# Mutating a minibinder against a Salmonella PilN family protein

Target sequence: MKLLLTAENGRTTALAANIPQLQQRQRQQQARLQRQAQRELTQAWQSILTDLANLLPEQAWLTSLNYQQETLELEGLARTFDALLTLETSLRHYVSFPLNRTGATRQDAQGRWQFHYQLTRSAARERAL

Starting binder, 63 residues: QNFSIDFDNLKKTFEEAKELGLLEGVFAIIKKSRKDYSKKVIKKAVELFGEEMPELVEEFESQ

Backbone model:
Amino acid sequence: MKLLLTAENGRTTALAANIPQLQQRQRQQQARLQRQAQRELTQAWQSILTDLANLLPEQAWLTSLNYQQETLELEGLARTFDALLTLETSLRHYVSFPLNRTGATRQDAQGRWQFHYQLTRSAARERAL
Amino acid sequence: QNFSIDFDNLKKTFEEAKELGLLEGVFAIIKKSRKDYSKKVIKKAVELFGEEMPELVEEFESQ
Repeated sequence: MKLLLTAENGRTTALAANIPQLQQRQRQQQARLQRQAQRELTQAWQSILTDLANLLPEQAWLTSLNYQQETLELEGLARTFDALLTLETSLRHYVSFPLNRTGATRQDAQGRWQFHYQLTRSAARERAL
Repeated sequence: QNFSIDFDNLKKTFEEAKELGLLEGVFAIIKKSRKDYSKKVIKKAVELFGEEMPELVEEFESQ
């Protein structure tokens, strides 16, 4: 009984001594997975921003881009009404973040059209990402 | 998961884009701006970040 208790305590002590190494290995794996997930998210947003840039006609540009609560809000100006209509049509067909809602559209003192668009992430496109 | 880019505040916009890893995407949007607006914005970006993103210098010189 004395030798058996000593051997059992020795095995328990050896297992306890290895817990810090196992915890560090698990932390390193979690960090690698988190970095990979962050890189994939960044790559997805780079693609979305590039797509939006390609959807902008020559006479329209953004002044603000805000993402929160699964909604992408775009604010900007269009020099001509035709540019505004082209942009709106393109955004309605954008697969990743289709146009969901348009805000008030106003002309400024220089004749430029101010726009406010809300885009909502598409469930079908989100799975592809 | 939330982020915001204000293209009227160039220093903040490019600093945030750099931290988010989105400089190329943000620059792509700015390059599509109206020529007089984009020249002013690109010139400012070159002043602030030209050493970190040589593409900005090349774009400014091509305009």

The target site combines a helical surface, including Trp45, Gln46, Leu49 and Ala53, with a strand running from Ala60 to Gln68. The binder pairs its first strand with that strand and lays its second helix against the helical surface.

All structures and binding changes here are computed predictions, not experimental observations. Every mutation is made in the binder, and each mutant is built on and compared with the baseline, the best design so far.

## Asparagine 2 to histidine, aspartate 36 to leucine

What binding outcome is expected from this pair?

Prediction: Probably improved binding. Asp36 has no steady target contact, whereas Leu36 rests against target Trp61, a suitable partner for a nonpolar side chain. Binder Arg34 leaves that ring, and Lys32 gains hydrogen bonds to the target backbone. His2 only grazes the target Gln68 that Asn2 contacts. The new packing may explain the gain, though neither mutation is isolated. Both enter the baseline.

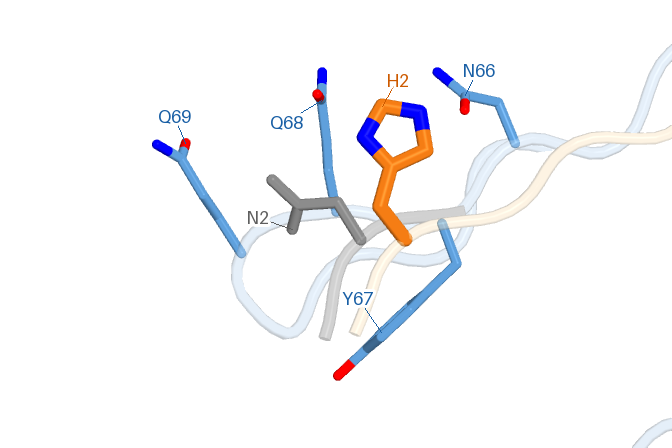
Asparagine 2 to histidine near target Asn66, Tyr67 and Gln68, with the old side chain gray, the new one orange and target residues blue. Each close-up shows one of several predicted models, with close polar atoms joined by dashes; the text counts only contacts that most of the models share.

## Leucine 22 to phenylalanine, lysine 32 to tyrosine

Is this mutant an improvement or a regression in binding?

Prediction: A large regression, with no reliable bound structure. In the baseline's second helix, Leu22 fits against target Thr42, Trp45, Gln46 and Leu49, and Lys32 hydrogen-bonds to the backbone of target Ala53 and Leu56. A rigid ring might crowd the first spot or fail to reproduce the bonds at the second.

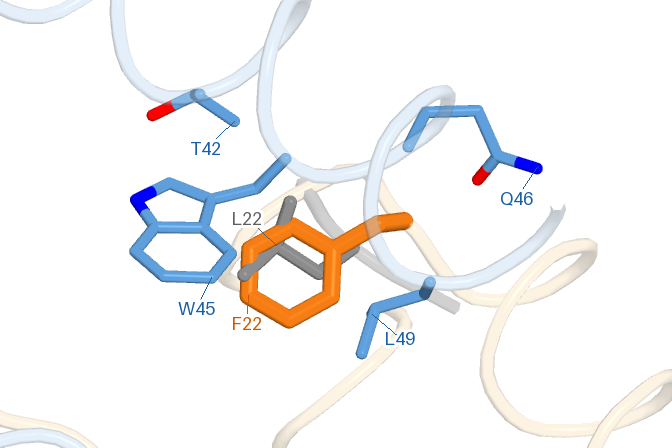
Leucine 22 to phenylalanine, with target Thr42, Trp45, Gln46 and Leu49.

## Phenylalanine 3 to tyrosine

Does this mutation help or harm binding?

Prediction: It harms binding. Phe3, on the binder's strand, nestles among target Trp45, Leu65 and Tyr67. Tyr3 keeps the backbone pairing with Tyr67 but loses Leu65. Its added hydroxyl probably suits this largely nonpolar pocket poorly, and Phe3 stays.

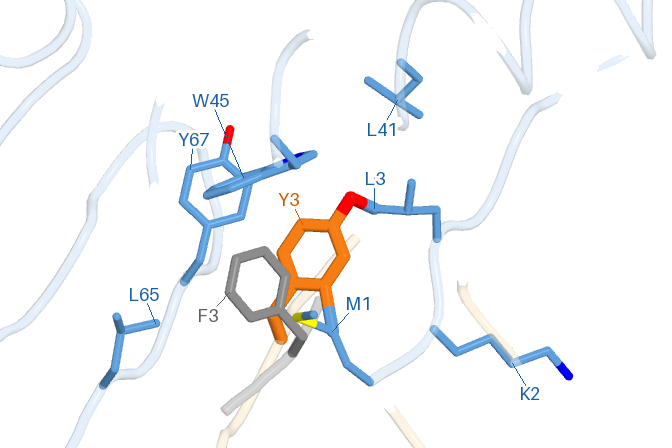
Phenylalanine 3 to tyrosine, with target Trp45, Leu65 and Tyr67.

## Serine 4, isoleucine 5 and leucine 22, each to lysine

Is this mutant affinity-enhancing, affinity-reducing or neutral?

Prediction: Strongly affinity-reducing, leaving no dependable complex. Baseline Ser4 touches target Asn66, Ile5 pairs and packs with target Leu65, and Leu22 covers target Trp45 and Leu49. Burying charge in place of the two hydrophobic residues is a plausible cause.

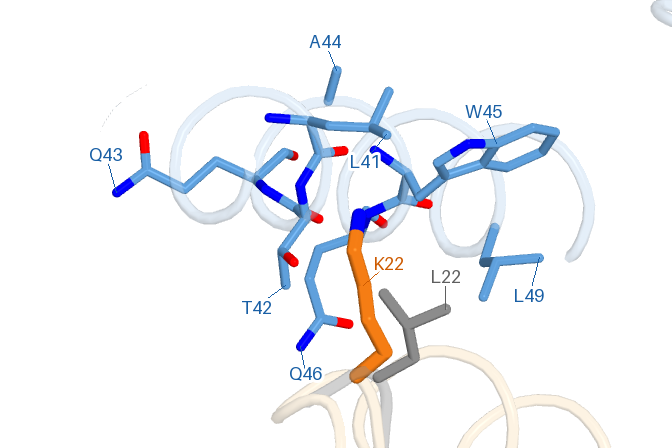
Leucine 22 to lysine, overlaid on the baseline pose, with target Trp45, Gln46 and Leu49.

## Glutamate 16 to lysine

In which direction, if any, does binding move?

Prediction: Upward, so Lys16 joins the baseline. Neither side chain at this position in the first helix touches the target steadily, so contacts do not explain the gain. The charge reversal might act through longer-range electrostatics.

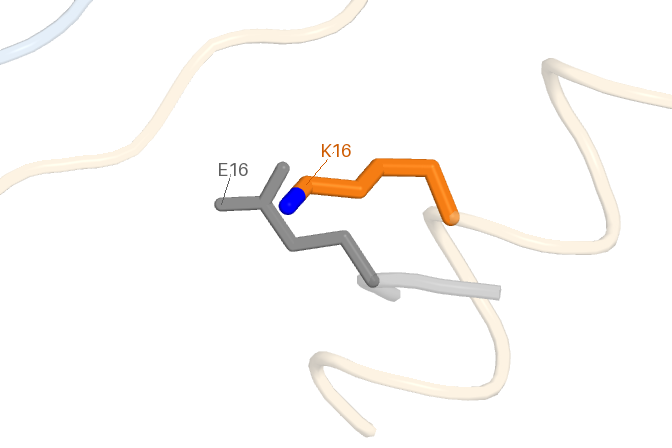
Glutamate 16 to lysine, with no target residue near enough to draw.

## Leucine 10 to proline, alanine 17 to leucine, isoleucine 30 to tyrosine

What binding outcome is expected from these three mutations?

Prediction: Probably much improved binding, and all three are carried forward. None of these helical positions holds a target contact before or after. Elsewhere, binder Ile5 gains packing with target Leu65, Asp8 with target Thr63, and the Leu20 backbone bonds to target Thr42. The mutations may together adjust how the fold presents its binding face.

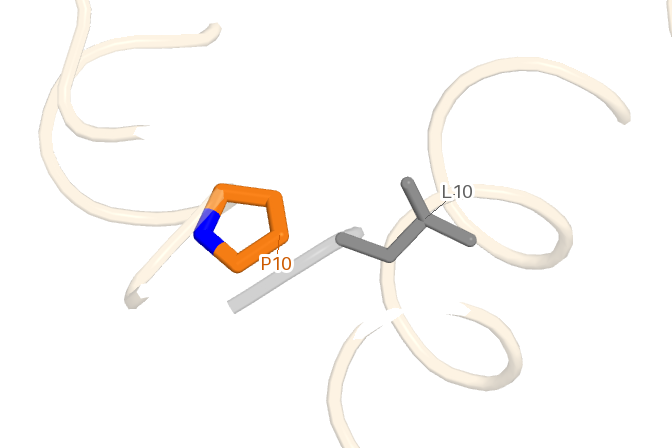
Leucine 10 to proline, with no target residue close enough to show.

## Glutamine 1 to arginine, phenylalanine 3 to tryptophan, aspartate 8 to glutamate

For binding, is this an improvement or a regression?

Prediction: Neither; it performs on par and is not kept. Arg1 retains target Leu41, and Glu8 retains target Thr63. Trp3 keeps target Trp45 and Tyr67 while trading Leu65 for Leu72, and binder Phe7 picks up Leu65. In this combination, the pocket seems to accept a larger aromatic ring.

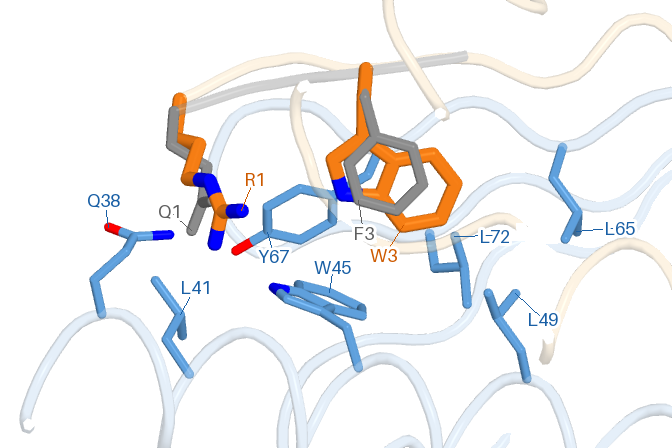
Phenylalanine 3 to tryptophan and glutamine 1 to arginine, with target Leu41, Trp45, Tyr67 and Leu72.

## Aspartate 8 to phenylalanine, tyrosine 37 to phenylalanine

Does this pair help or harm binding?

Prediction: Neither, really, so the baseline stands. Phe8 meets target Thr63 as Asp8 does. Without a hydroxyl, Phe37 gives up Tyr37's hydrogen bond and packing with target Leu62 but stays on target Trp61. That bond appears dispensable, unless Phe8 offsets its loss.

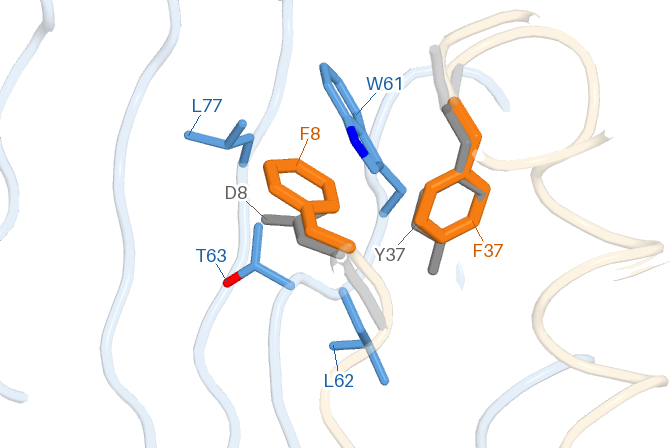
Tyrosine 37 to phenylalanine and aspartate 8 to phenylalanine, with target Trp61, Leu62 and Thr63.

## Phenylalanine 3 to isoleucine, valine 26 to aspartate, alanine 28 to leucine

Would you classify this mutant as affinity-enhancing, affinity-reducing or neutral?

Prediction: Strongly affinity-reducing. Ile3 keeps its backbone pairing but packs against target Trp45 alone. Positions 26 and 28 lose their light touches on target Leu49 and Ala53. The binder shifts, and its Gly21 and Gly25 backbone bonds to target Gln46 break. An underfilled pocket and a charge near Leu49 could both contribute.

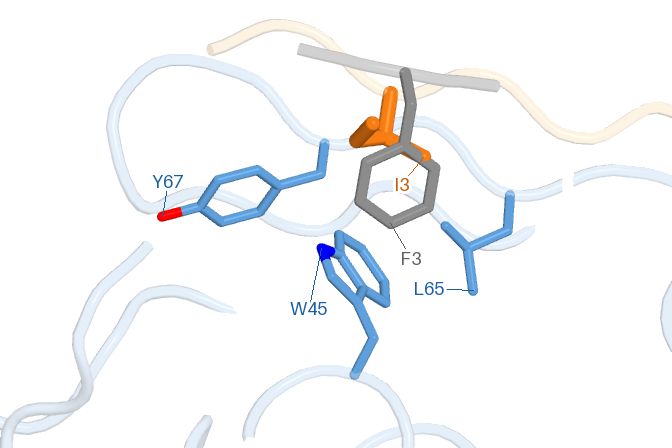
Phenylalanine 3 to isoleucine, with target Trp45, Leu65 and Tyr67.

## Isoleucine 29 to leucine, serine 33 to aspartate, leucine 36 to arginine

Which way does binding go, if it changes?

Prediction: Sharply downward, with no credible binding pose. Baseline Ile29 sits against target Ala53 and Leu62, Ser33 bonds to the target Ala60 backbone, and Leu36 lies by target Trp61 and Arg79. Aspartate may be unable to replace serine as a hydrogen-bond donor, and Arg36 may repel Arg79, but the causes cannot be separated.

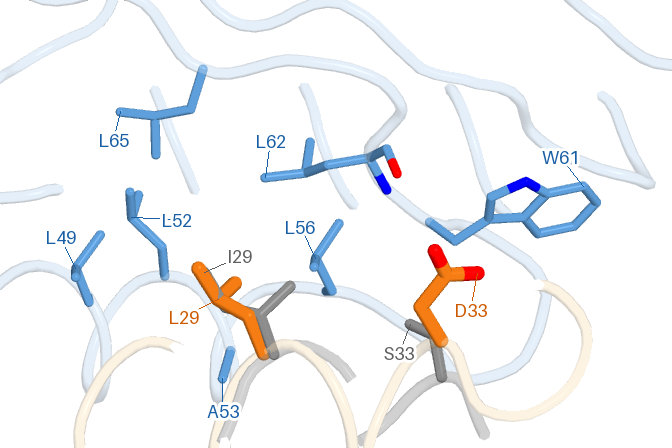
Isoleucine 29 to leucine and serine 33 to aspartate, with target Ala53, Trp61 and Leu62.

## Aspartate 8 to glutamate

What is the expected binding outcome of this mutation alone?

Prediction: Probably unchanged binding, and Asp8 stays. Both acids touch target Thr63, and binder Ser4 gains a contact with target Asn66. This loop position seems indifferent to the extra length.

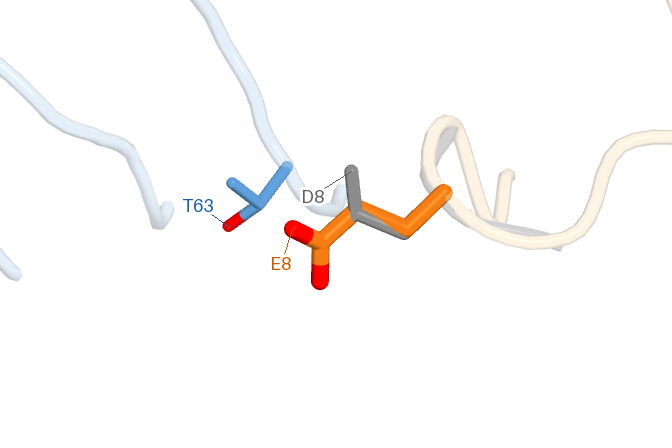
Aspartate 8 to glutamate, with target Thr63.

## Phenylalanine 3 to arginine, leucine 22 to phenylalanine, leucine 36 to isoleucine

Does binding improve or regress relative to the baseline?

Prediction: It regresses badly, and no trustworthy complex forms. Arg3 would bring charge into Phe3's nonpolar pocket, Phe22 adds bulk beside target Trp45, and Ile36 alters the branching over target Trp61. Phe22 now appears in two such mutants, which is suggestive, though it never appears alone.

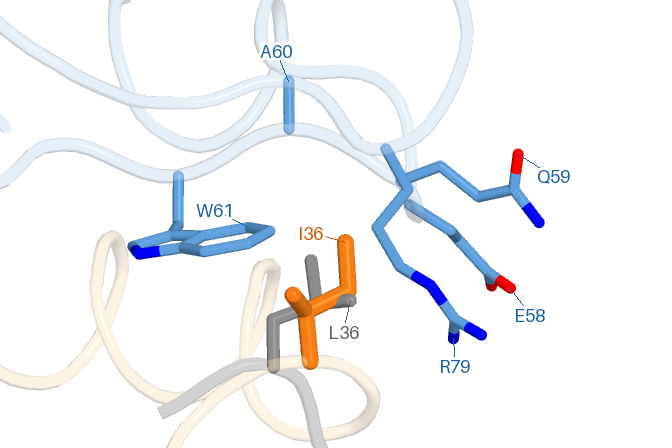
Leucine 36 to isoleucine, with target Gln59, Trp61 and Arg79.

## Leucine 36 to tyrosine

Does tyrosine here help or harm binding?

Prediction: Neither, so Leu36 remains. Tyr36 keeps leucine's contacts with target Gln59, Trp61 and Arg79, drops Ala60 and bonds to the target Glu58 backbone. This partly polar patch apparently has room for a ring.

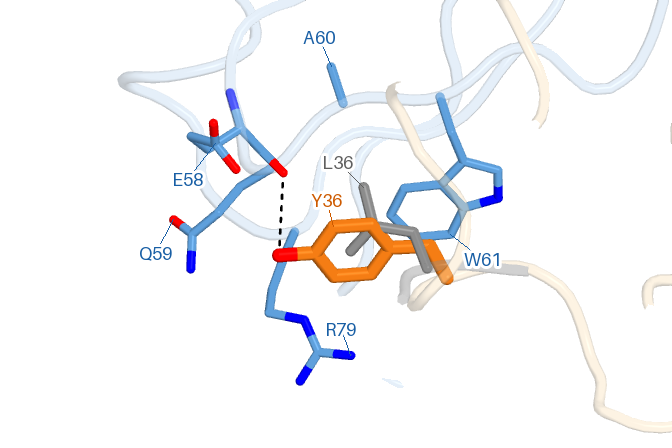
Leucine 36 to tyrosine, with target Glu58, Gln59, Trp61 and Arg79.

## Histidine 2 to phenylalanine

Is this mutation affinity-enhancing, affinity-reducing or neutral?

Prediction: Neutral, and His2 is retained. Both rings lean on target Gln68, suggesting that histidine's polar atoms add little there.

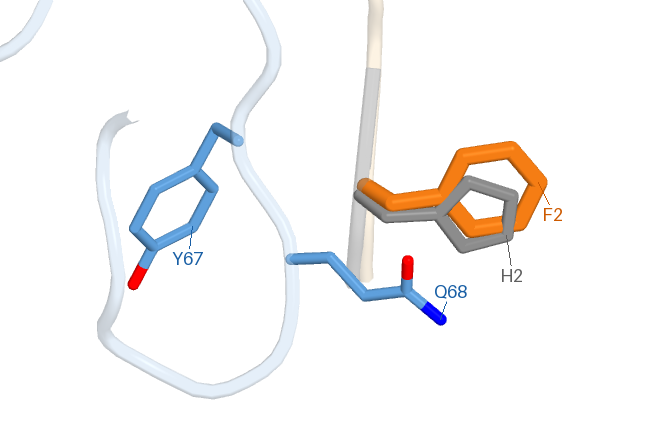
Histidine 2 to phenylalanine, with target Tyr67 and Gln68.

## Leucine 22 to isoleucine

What is the direction of any change in binding?

Prediction: No directional change, and Leu22 stays. Ile22 exchanges contacts with target Trp45 and Gln46 for one with Leu49. An aliphatic side chain of equal size seems to serve equally well.

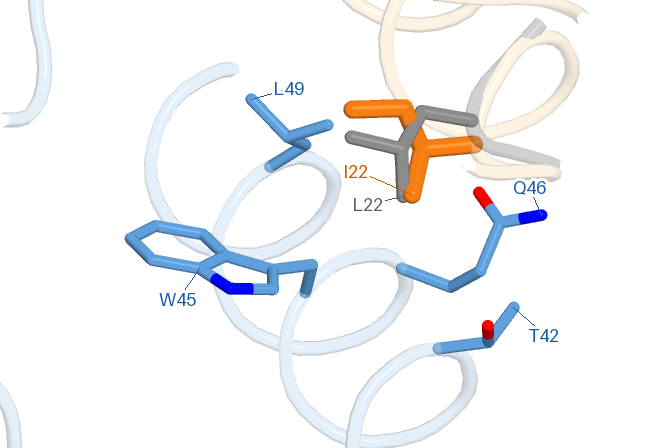
Leucine 22 to isoleucine, with target Trp45, Gln46 and Leu49.

## Glycine 25 to phenylalanine, alanine 28 to tryptophan, leucine 36 to glutamine

What binding outcome is expected from this combination?

Prediction: Probably much diminished binding. Phe25 packs against target Gln46, Leu49 and Thr50 but loses glycine's backbone bond to Gln46. Trp28 presses on target Ala53, and Gln36 bonds to target Trp61 while losing leucine's other partners. Binder Phe3 and Ile5 lose packing with target Tyr67 and Leu65, so the added bulk may be levering the strand out of place.

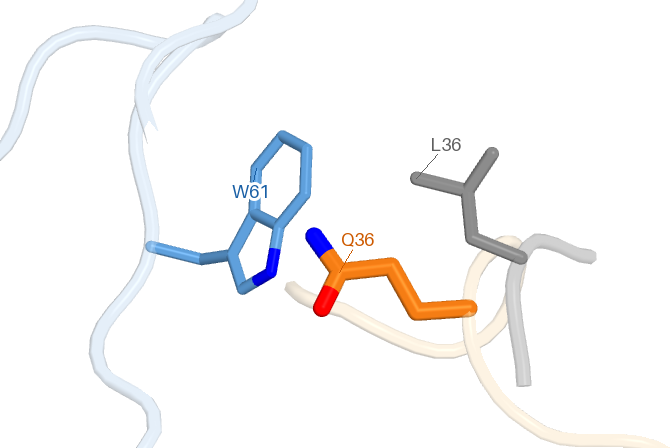
Leucine 36 to glutamine beside target Trp61, with the baseline binder overlaid on the mutant's pose.

## Histidine 2 to asparagine, leucine 36 to asparagine

In binding terms, is this pair an improvement or a regression?

Prediction: Neither, and the baseline is unchanged. Asn2 still meets target Gln68. Asn36 keeps target Trp61 and hydrogen-bonds to target Arg79 and the Glu58 backbone, perhaps compensating for less nonpolar packing.

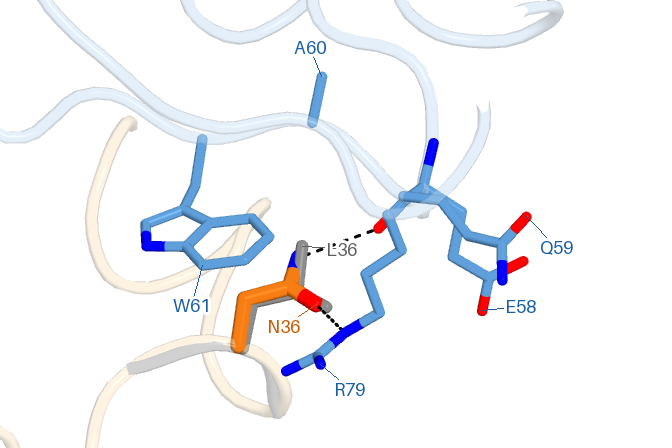
Leucine 36 to asparagine, with target Glu58, Trp61 and Arg79.

## Glutamine 1 to methionine, valine 26 to tryptophan

Do these mutations help or harm binding?

Prediction: They harm it greatly. Met1 keeps target Leu41 and adds Trp45, while Trp26, like valine, only skims target Leu49. Further along, binder Lys32 loses packing with target Ala53 and its bond to the Asn54 backbone, and Leu36 leaves target Ala60. The bulky tryptophan may displace the second helix.

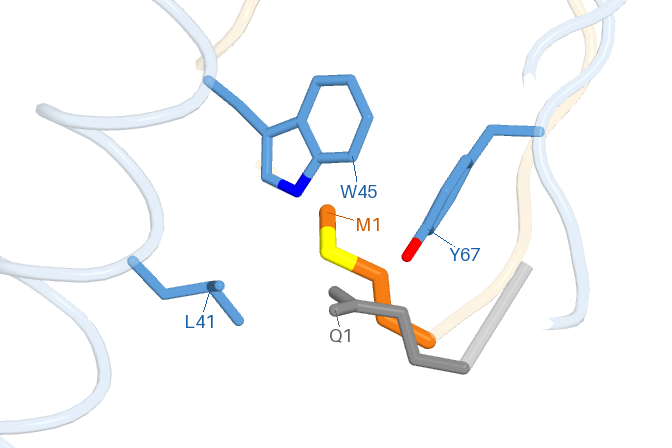
Glutamine 1 to methionine, with target Leu41, Trp45 and Tyr67.

## Leucine 20 to tyrosine, leucine 22 to serine

Is this pair affinity-enhancing, affinity-reducing or neutral?

Prediction: Strongly affinity-reducing. The backbone bond from position 20 moves from target Thr42 to Gln38, and Ser22 loses leucine's packing with target Trp45 and Gln46. Binder Lys32 also lets go of target Ala53 and Asn54. Serine is probably too small and polar to anchor the helix, though Tyr20 may share responsibility.

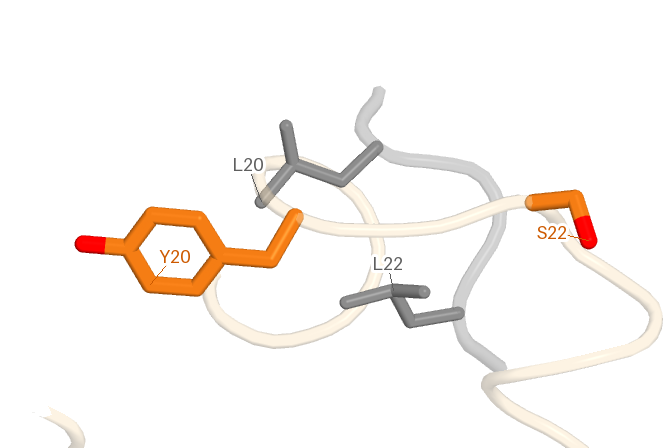
Leucine 22 to serine and leucine 20 to tyrosine, with the baseline overlaid on the mutant's pose and no target residue in range.

## What this target wants from a binder

The best design carries His2, Pro10, Lys16, Leu17, Tyr30 and Leu36, and is predicted to bind far better than the starting binder.

Final sequence: QHFSIDFDNPKKTFEKLKELGLLEGVFAIYKKSRKLYSKKVIKKAVELFGEEMPELVEEFESQ

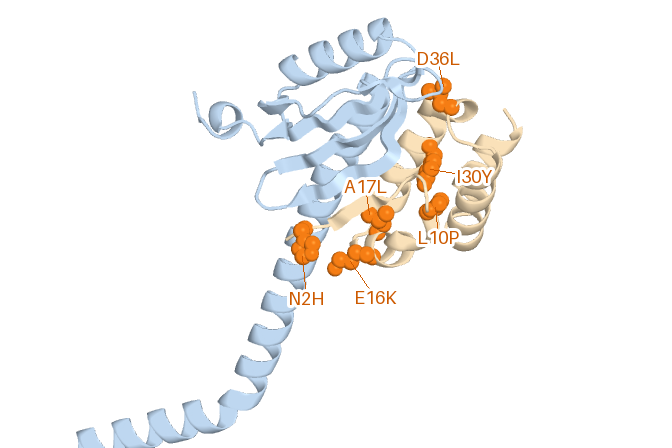
The final complex, with the target pale blue, the binder pale orange and side chains that differ from the start as orange spheres.

The predictions favor backbone pairing of binder residues 3, 5 and 7 with target Tyr67, Leu65 and Thr63, supported by nonpolar side chains. Position 3 suits phenylalanine, or possibly tryptophan, but not tyrosine.

Along the second helix, they favor leucine or isoleucine at 22 and small residues at 25, 26 and 28. Ile29, Lys32 and Ser33 supply packing and hydrogen bonds worth preserving, although all these preferences except the tolerance of Ile22 rest on combined mutations. Position 36 can meet target Trp61 with leucine, tyrosine or asparagine. Positions 2 and 8 are permissive, and changes away from the interface can also raise predicted binding.

The predictions argue against charge at positions 3, 5, 22 and 26, and against large rings where the two helical surfaces meet. New contacts there may cost more elsewhere than they add.